The starting design was an 89-residue minibinder, modelled against a polymerase beta domain protein from the Microgenomates group.

Target sequence, possibly one domain of the protein: MQTTDAILSTIRAHSSQLQACGVSRIGVFGSASRGDMSPTSDVDVLIDFQEGKKTYKNFISTTHTLEQALQLPVDAVTAGSISPYIKPYIEKDIRYVQI

Starting binder: QYHFYEKLKSPAAGIRLARQLIDIFEDQGMEEAVALLREVLDRLRREGEAGLRLFRRIVRVFDELAEAGEEEDVSAEMLRILREEQRRQ

Modelled complex:
Amino acid sequence: MQTTDAILSTIRAHSSQLQACGVSRIGVFGSASRGDMSPTSDVDVLIDFQEGKKTYKNFISTTHTLEQALQLPVDAVTAGSISPYIKPYIEKDIRYVQI
Amino acid sequence: QYHFYEKLKSPAAGIRLARQLIDIFEDQGMEEAVALLREVLDRLRREGEAGLRLFRRIVRVFDELAEAGEEEDVSAEMLRILREEQRRQ
């Protein structure tokens, strides 16, 4: 099981690839950020895109890149897709990697 | 090639992806695509597996358009699919 720091380091190590997908920042939240993942857990990520780069193709490419890099299923969201009801819980846990 | 339609195994997964696509297309100013996706989201919530089958068809076409560099056509293709589904009733 990867630690939170290992997950963040892996994402950072792929920053060139993520930048090519139009990514400006990745946030890891949920069980991965708290260090309490189960073997069946997905990695929850928030994707921030560069201006003008939030597209369907870039969202697919980013999610695929993250799954290949981490060798784990990824649940990816953007800020605008997050319910206001759960946003405070995400903001409490989230840990960012600048791309 | 990576394909989102292969990850759509439940109505819940479909609802999550539909809400994500609405945010993406809103940011691009694609108001017709957003309106059509809100209709699909309603079907996912009300019709379960039937809504999921419809959404999987739509996402497969989105993947094909993205691969071909023709993402501007998503609204037209989505409308075509929705009209076909209405006629099958």

The binder's helix 1 lay across target Phe59, between Lys54 and the stretch from Asp75 to Ser81. Helix 3 met target Tyr56, and the binder's N-terminal loop rested on the target helix bearing Ile60, Thr63 and Glu67. All structures and outcomes here were computed predictions, not laboratory measurements. Each candidate was made from, and compared with, the best design so far, called the parent.

The first candidate carried Asp27Asn, at a helix 1 residue resting against target Lys54. Predicted binding was unchanged. Asparagine kept the contact, suggesting that a negative charge was unnecessary here.

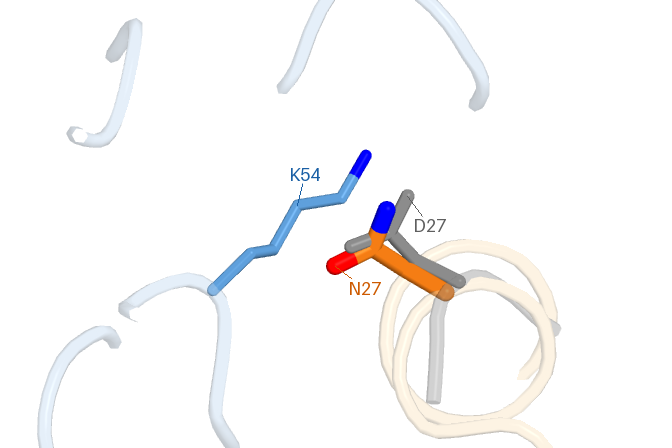
Asp27Asn beside target Lys54, with the old side chain gray, the new one orange and target residues blue. Here and below, any dashes link polar atoms that lie close in one sampled model; the description keeps to bonds found in a majority of the models.

Arg16His in helix 1 was paired with Asp63Trp in helix 3. The arginine had formed a salt bridge with target Asp75, and the aspartate a hydrogen bond with target Tyr56. Predicted binding was greatly reduced, and the binder could not be placed reliably. Lost polar pairing or tryptophan's bulk could have been responsible.

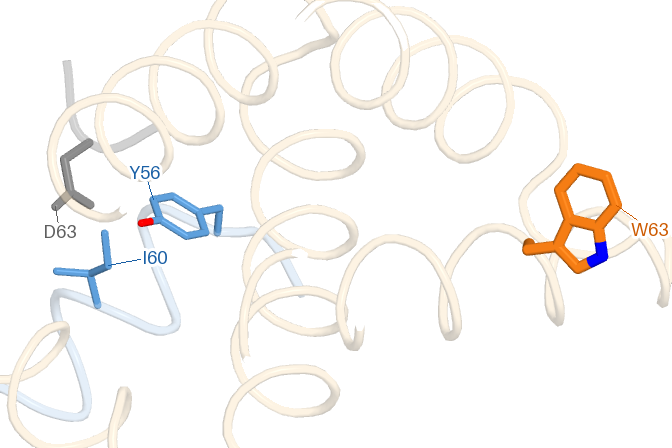
Asp63Trp overlaid on the parent's pose, with target Tyr56 and Ile60.

Ile24Arg replaced a helix 1 side chain nestled against target Lys54, Thr55 and Phe59. A large predicted loss followed, with no dependable model of the complex. Arginine probably fitted poorly, bringing length and positive charge to a snug site beside a lysine.

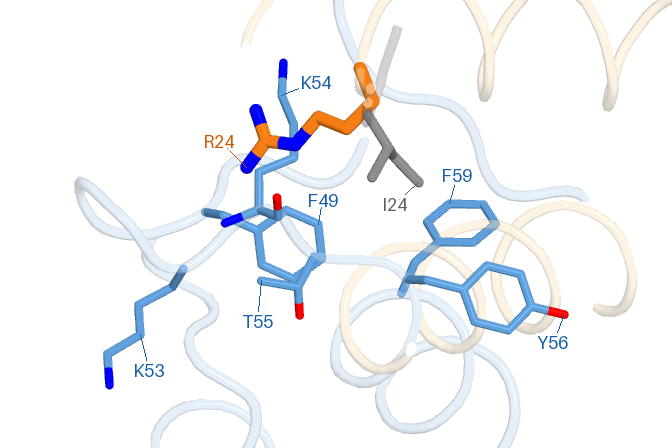
Ile24Arg overlaid on the parent's pose, with target Lys54, Thr55, Tyr56 and Phe59.

Asp27Glu lengthened the binder's acidic side chain next to target Lys54. Predicted binding stayed level. Glutamate gained a salt bridge to that lysine, but such pairs compete with water and may yield little net benefit.

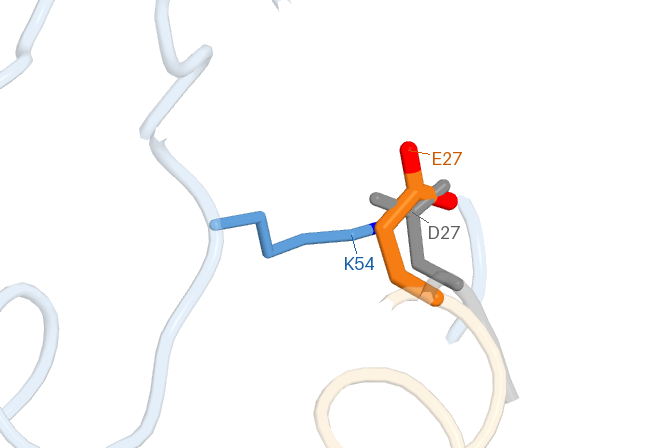
Asp27Glu with target Lys54.

Phe4Tyr and Val61Ala came together. The loop phenylalanine had touched target Tyr56, Phe59, Ile60 and Thr63, whereas the helix 3 valine had no consistent target contact. This candidate was predicted to bind better and became the parent. Tyrosine kept those contacts except Tyr56, binder Lys7 gained a hydrogen bond to the backbone of target Val74, and binder Glu71 settled against target Lys57. The binder may have seated itself differently, though neither edit could be credited alone.

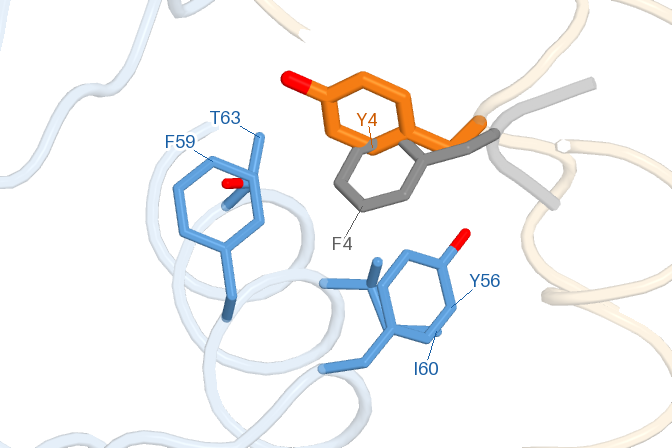
Phe4Tyr with target Tyr56, Phe59, Ile60 and Thr63.

The next candidate combined Gln28Asp in helix 1 with Glu71Ala in helix 4. The glutamine had touched target Thr55, while the glutamate had lain against target Lys57 and hydrogen-bonded to its backbone. Predicted binding fell sharply, leaving the binder's placement uncertain. Alanine cannot make that side-chain hydrogen bond, but the new charge at position 28 might also have mattered.

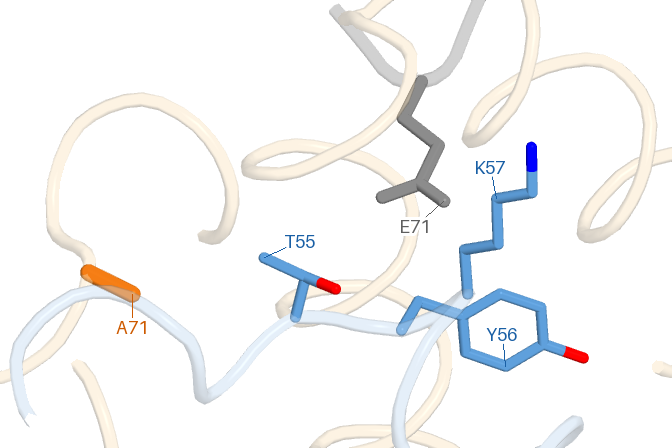
Glu71Ala overlaid on the parent's pose, with target Thr55, Tyr56 and Lys57.

Phe62Leu removed a helix 3 ring that leaned on target Tyr56. There was no appreciable predicted change. Leucine maintained the contact and binder Asp63 also pressed against Tyr56, so an aromatic ring appeared dispensable.

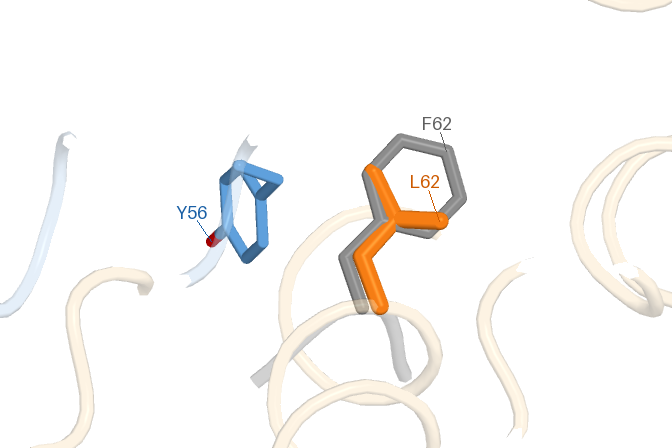
Phe62Leu with target Tyr56.

Arg19Thr shortened a helix 1 residue that only grazed target Ser81, Ile82 and Ser83. Predicted binding was unchanged. Threonine just brushed Ser81, consistent with a peripheral position contributing little in this parent.

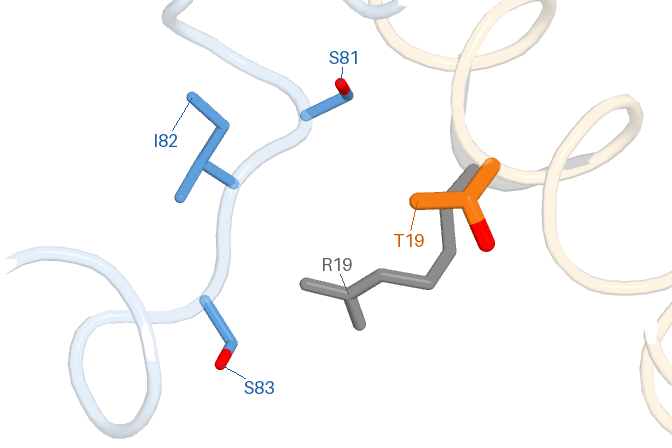
Arg19Thr with target Ser81, Ile82 and Ser83.

Arg19Glu and Phe62Tyr then altered both positions, one skirting target Ser81 to Ser83 and the other contacting target Tyr56. The pair was predicted to bind far worse. Glutamate still grazed Ser81 and tyrosine still met Tyr56, but binder Tyr4, Gln28 and Ala66 lost contact with target Phe59, Thr55 and Tyr56, respectively. The reversed charge, the added hydroxyl or both may have disturbed the wider fit.

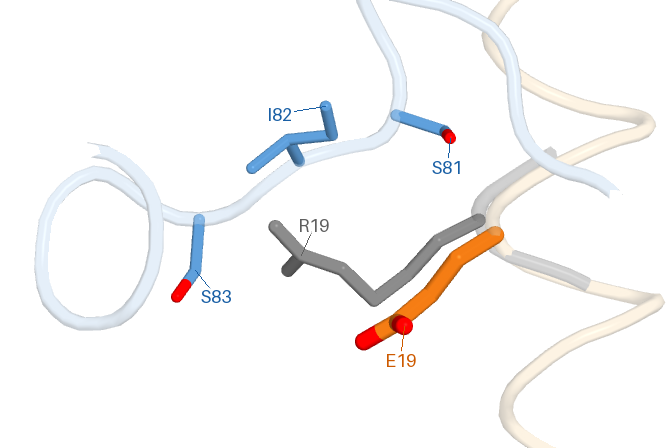
Arg19Glu with target Ser81, Ile82 and Ser83.

Asp23Glu extended a helix 1 residue that formed a salt bridge with target Lys54, hydrogen-bonded to Thr78 and touched Gly80 and Ser81. Neither a predicted gain nor a loss resulted. Glutamate preserved these interactions and added packing against Lys54, suggesting room for either acid.

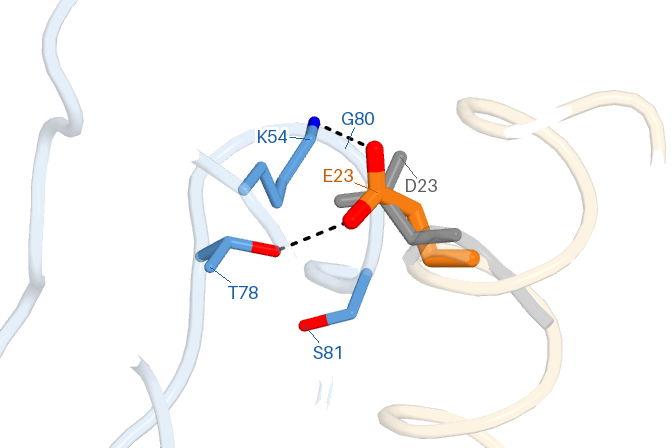
Asp23Glu with target Lys54, Thr78, Gly80 and Ser81.

Gln20Asn shortened an amide in helix 1. Glutamine had contacted target Phe59, Val77, Thr78 and Ser81, hydrogen-bonding to Ser81 and to Thr78's side chain and backbone. Predicted binding improved, and the edit was carried forward. Asparagine retained packing with Phe59 and Val77 and the bonds to Ser81 and the Thr78 backbone, while gaining a bond to the backbone of target Ala76. The shorter amide probably matched this strand better, outweighing lost contacts that included binder Phe25 with target Tyr56 and binder Gln28 with target Thr55.

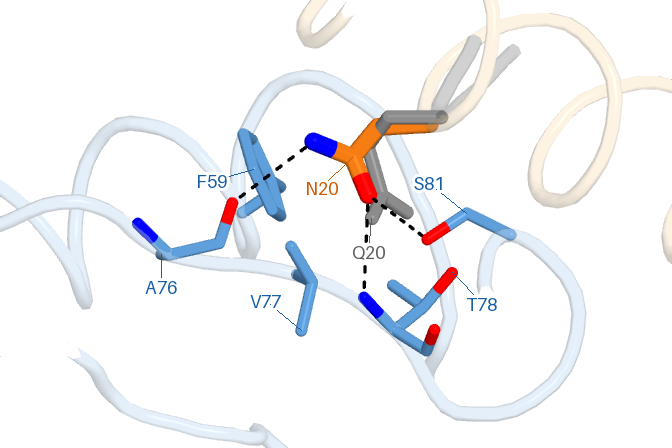
Gln20Asn with target Phe59, Ala76, Val77, Thr78 and Ser81.

Leu17Met changed a helix 1 residue that scarcely reached target Phe59. It brought a predicted gain, making this candidate the parent. Methionine lay against both Tyr56 and Phe59 of the target, and binder Arg19 gained contact with target Ser83, although binder Asp23 lost a hydrogen bond to the backbone of target Gly80. The longer, flexible chain likely reached aromatic surface that branched leucine could not.

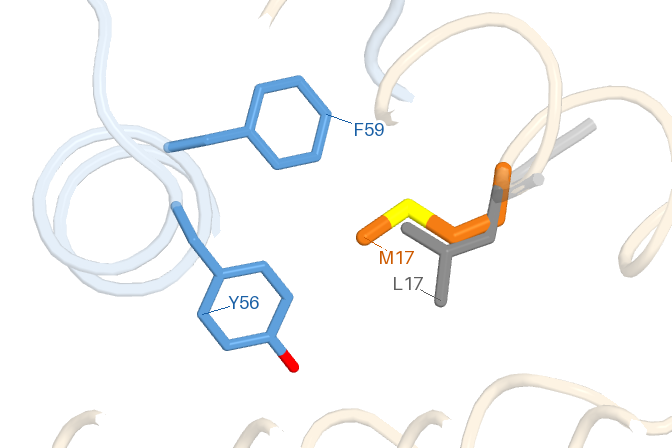
Leu17Met with target Tyr56 and Phe59.

Asp27Glu was tried again in this parent, where the aspartate still touched target Lys54. Predicted binding held steady. The salt bridge reappeared amid small contact shifts elsewhere, again apparently offering little net advantage.

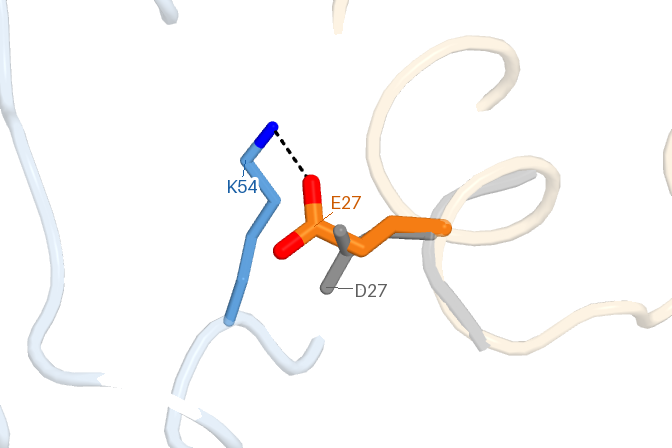
Asp27Glu beside target Lys54.

Leu21Ile moved the branch point of a helix 1 side chain lying against target Tyr56. The candidate was predicted to bind about as well as the parent. Isoleucine kept the contact and binder Ile24 also reached Tyr56, so either hydrophobic shape seemed acceptable.

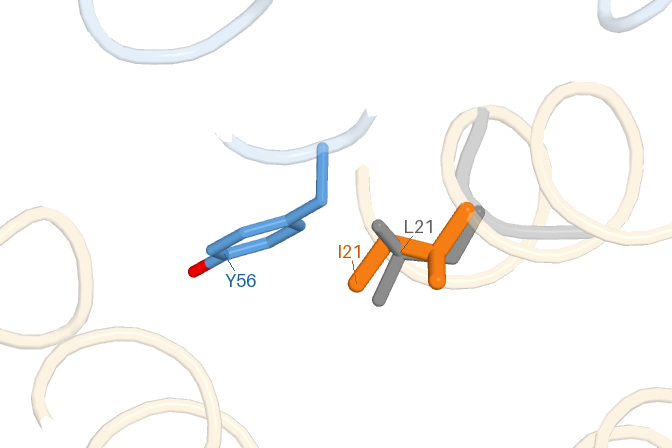
Leu21Ile with target Tyr56.

Tyr4His was combined with Asp27Asn. The loop tyrosine had covered target Phe59, Ile60 and Thr63, and the aspartate had touched target Lys54. Predicted binding was reduced. Asparagine kept its contact, but histidine no longer reached Phe59, and binder Met17 lost target Tyr56. Since Asp27Asn alone had been neutral in the starting design, the smaller, more polar ring was the likelier cause.

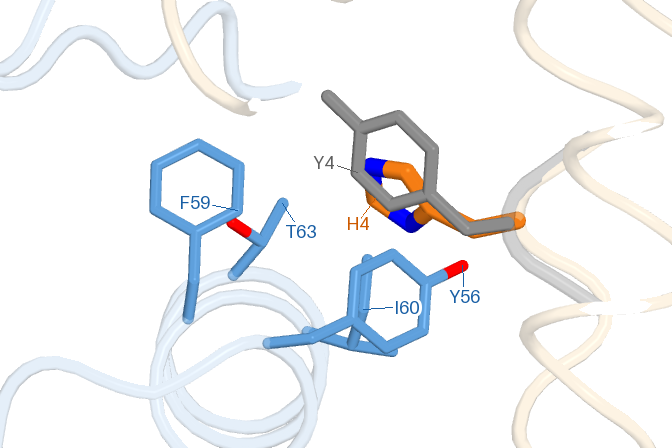
Tyr4His with target Tyr56, Phe59, Ile60 and Thr63.

Phe62Asp put a short acid in place of the helix 3 ring against target Tyr56. The predicted loss was large. Aspartate hydrogen-bonded to Tyr56, but binder Tyr4, Met17 and Arg19 lost contact with target Thr63, Tyr56 and Ser83, respectively. Given that leucine had been tolerated, this site seemed to need nonpolar bulk, which a hydrogen bond could not replace.

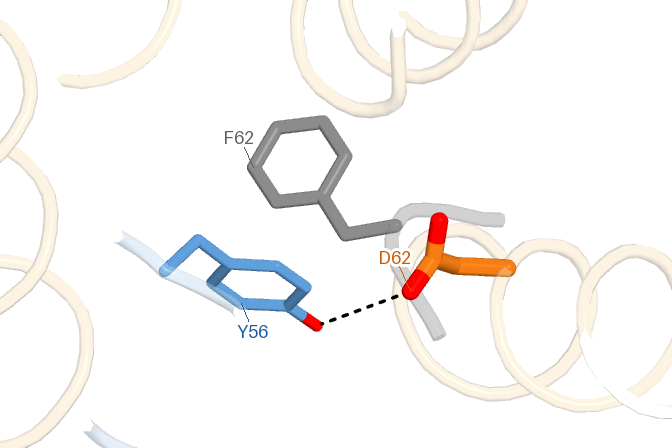
Phe62Asp with target Tyr56.

Asn20Gln was paired with Ala35Arg. The asparagine had bonded to target Ser81 and the backbones of Ala76 and Thr78, while the helix 2 alanine made no lasting target contact. The candidate was predicted to bind worse. Glutamine resumed its earlier contacts without the Ala76 bond, binder Arg16 lost its salt bridge to target Asp75, and the new arginine found no regular target partner. This agreed with the earlier preference for asparagine, although Ala35Arg could have contributed.

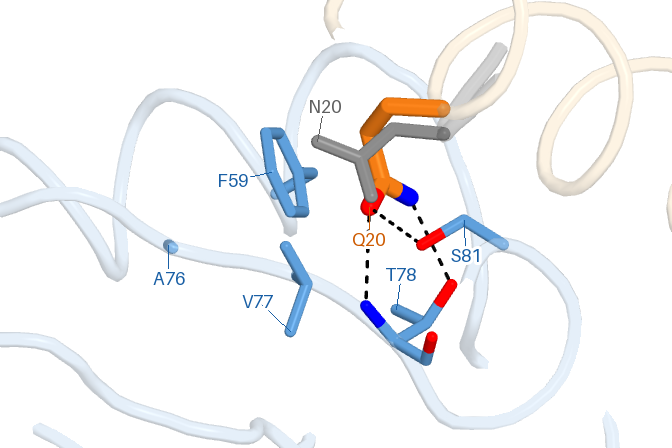
Asn20Gln with target Phe59, Ala76, Val77, Thr78 and Ser81.

Ile24Tyr placed a ring where the helix 1 isoleucine met target Lys54, Thr55 and Phe59. Predicted binding dropped steeply. Tyrosine kept Lys54 and Thr55 but exchanged Phe59 for Tyr56. Binder Asn20 lost contact with target Val77, and binder Glu71 lost its bond to the backbone of target Lys57. Like arginine, tyrosine was probably too large for the site.

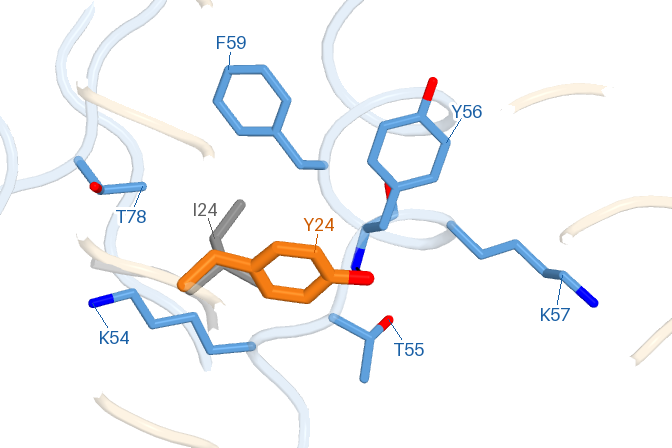
Ile24Tyr with target Lys54, Thr55, Tyr56 and Phe59.

The best design overall carried Phe4Tyr, Leu17Met, Gln20Asn and Val61Ala. It was predicted to bind far better than the start, with a confidently modelled interface.

Final binder: QYHYYEKLKSPAAGIRMARNLIDIFEDQGMEEAVALLREVLDRLRREGEAGLRLFRRIVRAFDELAEAGEEEDVSAEMLRILREEQRRQ

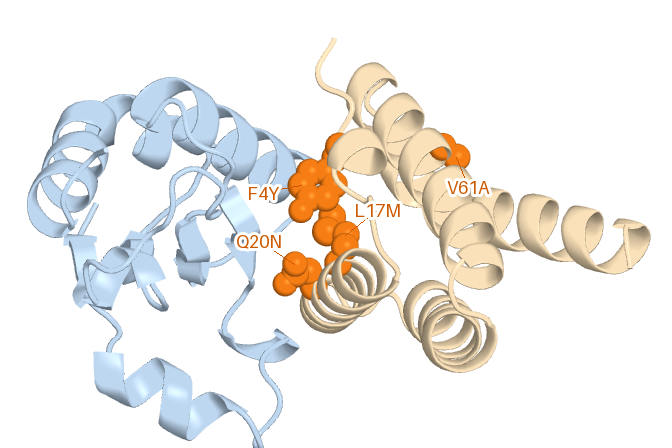
The final complex, with the target pale blue, the binder pale orange and side chains that differ from the start as orange spheres.

Against this target, the predictions favored nonpolar cover for Tyr56 and Phe59. On the binder, that meant methionine at 17, leucine or isoleucine at 21, isoleucine at 24, and phenylalanine or leucine at 62. A large aromatic residue suited position 4, though tyrosine's predicted gain came only together with Val61Ala. Alongside this patch, the predictions favored asparagine at 20, bonded to the backbone of target Ala76 and Thr78, and accepted either acid at 23 facing target Lys54.

Binder position 27 accepted an acid or asparagine, and 19 accepted threonine. The predictions disfavored bulky replacements at 24 and an acid at 62. Less certainly, because the edits came in pairs, they argued against histidine at 4, against combining glutamate at 19 with tyrosine at 62, and against disturbing the binder's polar contacts at Arg16, Gln28, Asp63 and Glu71.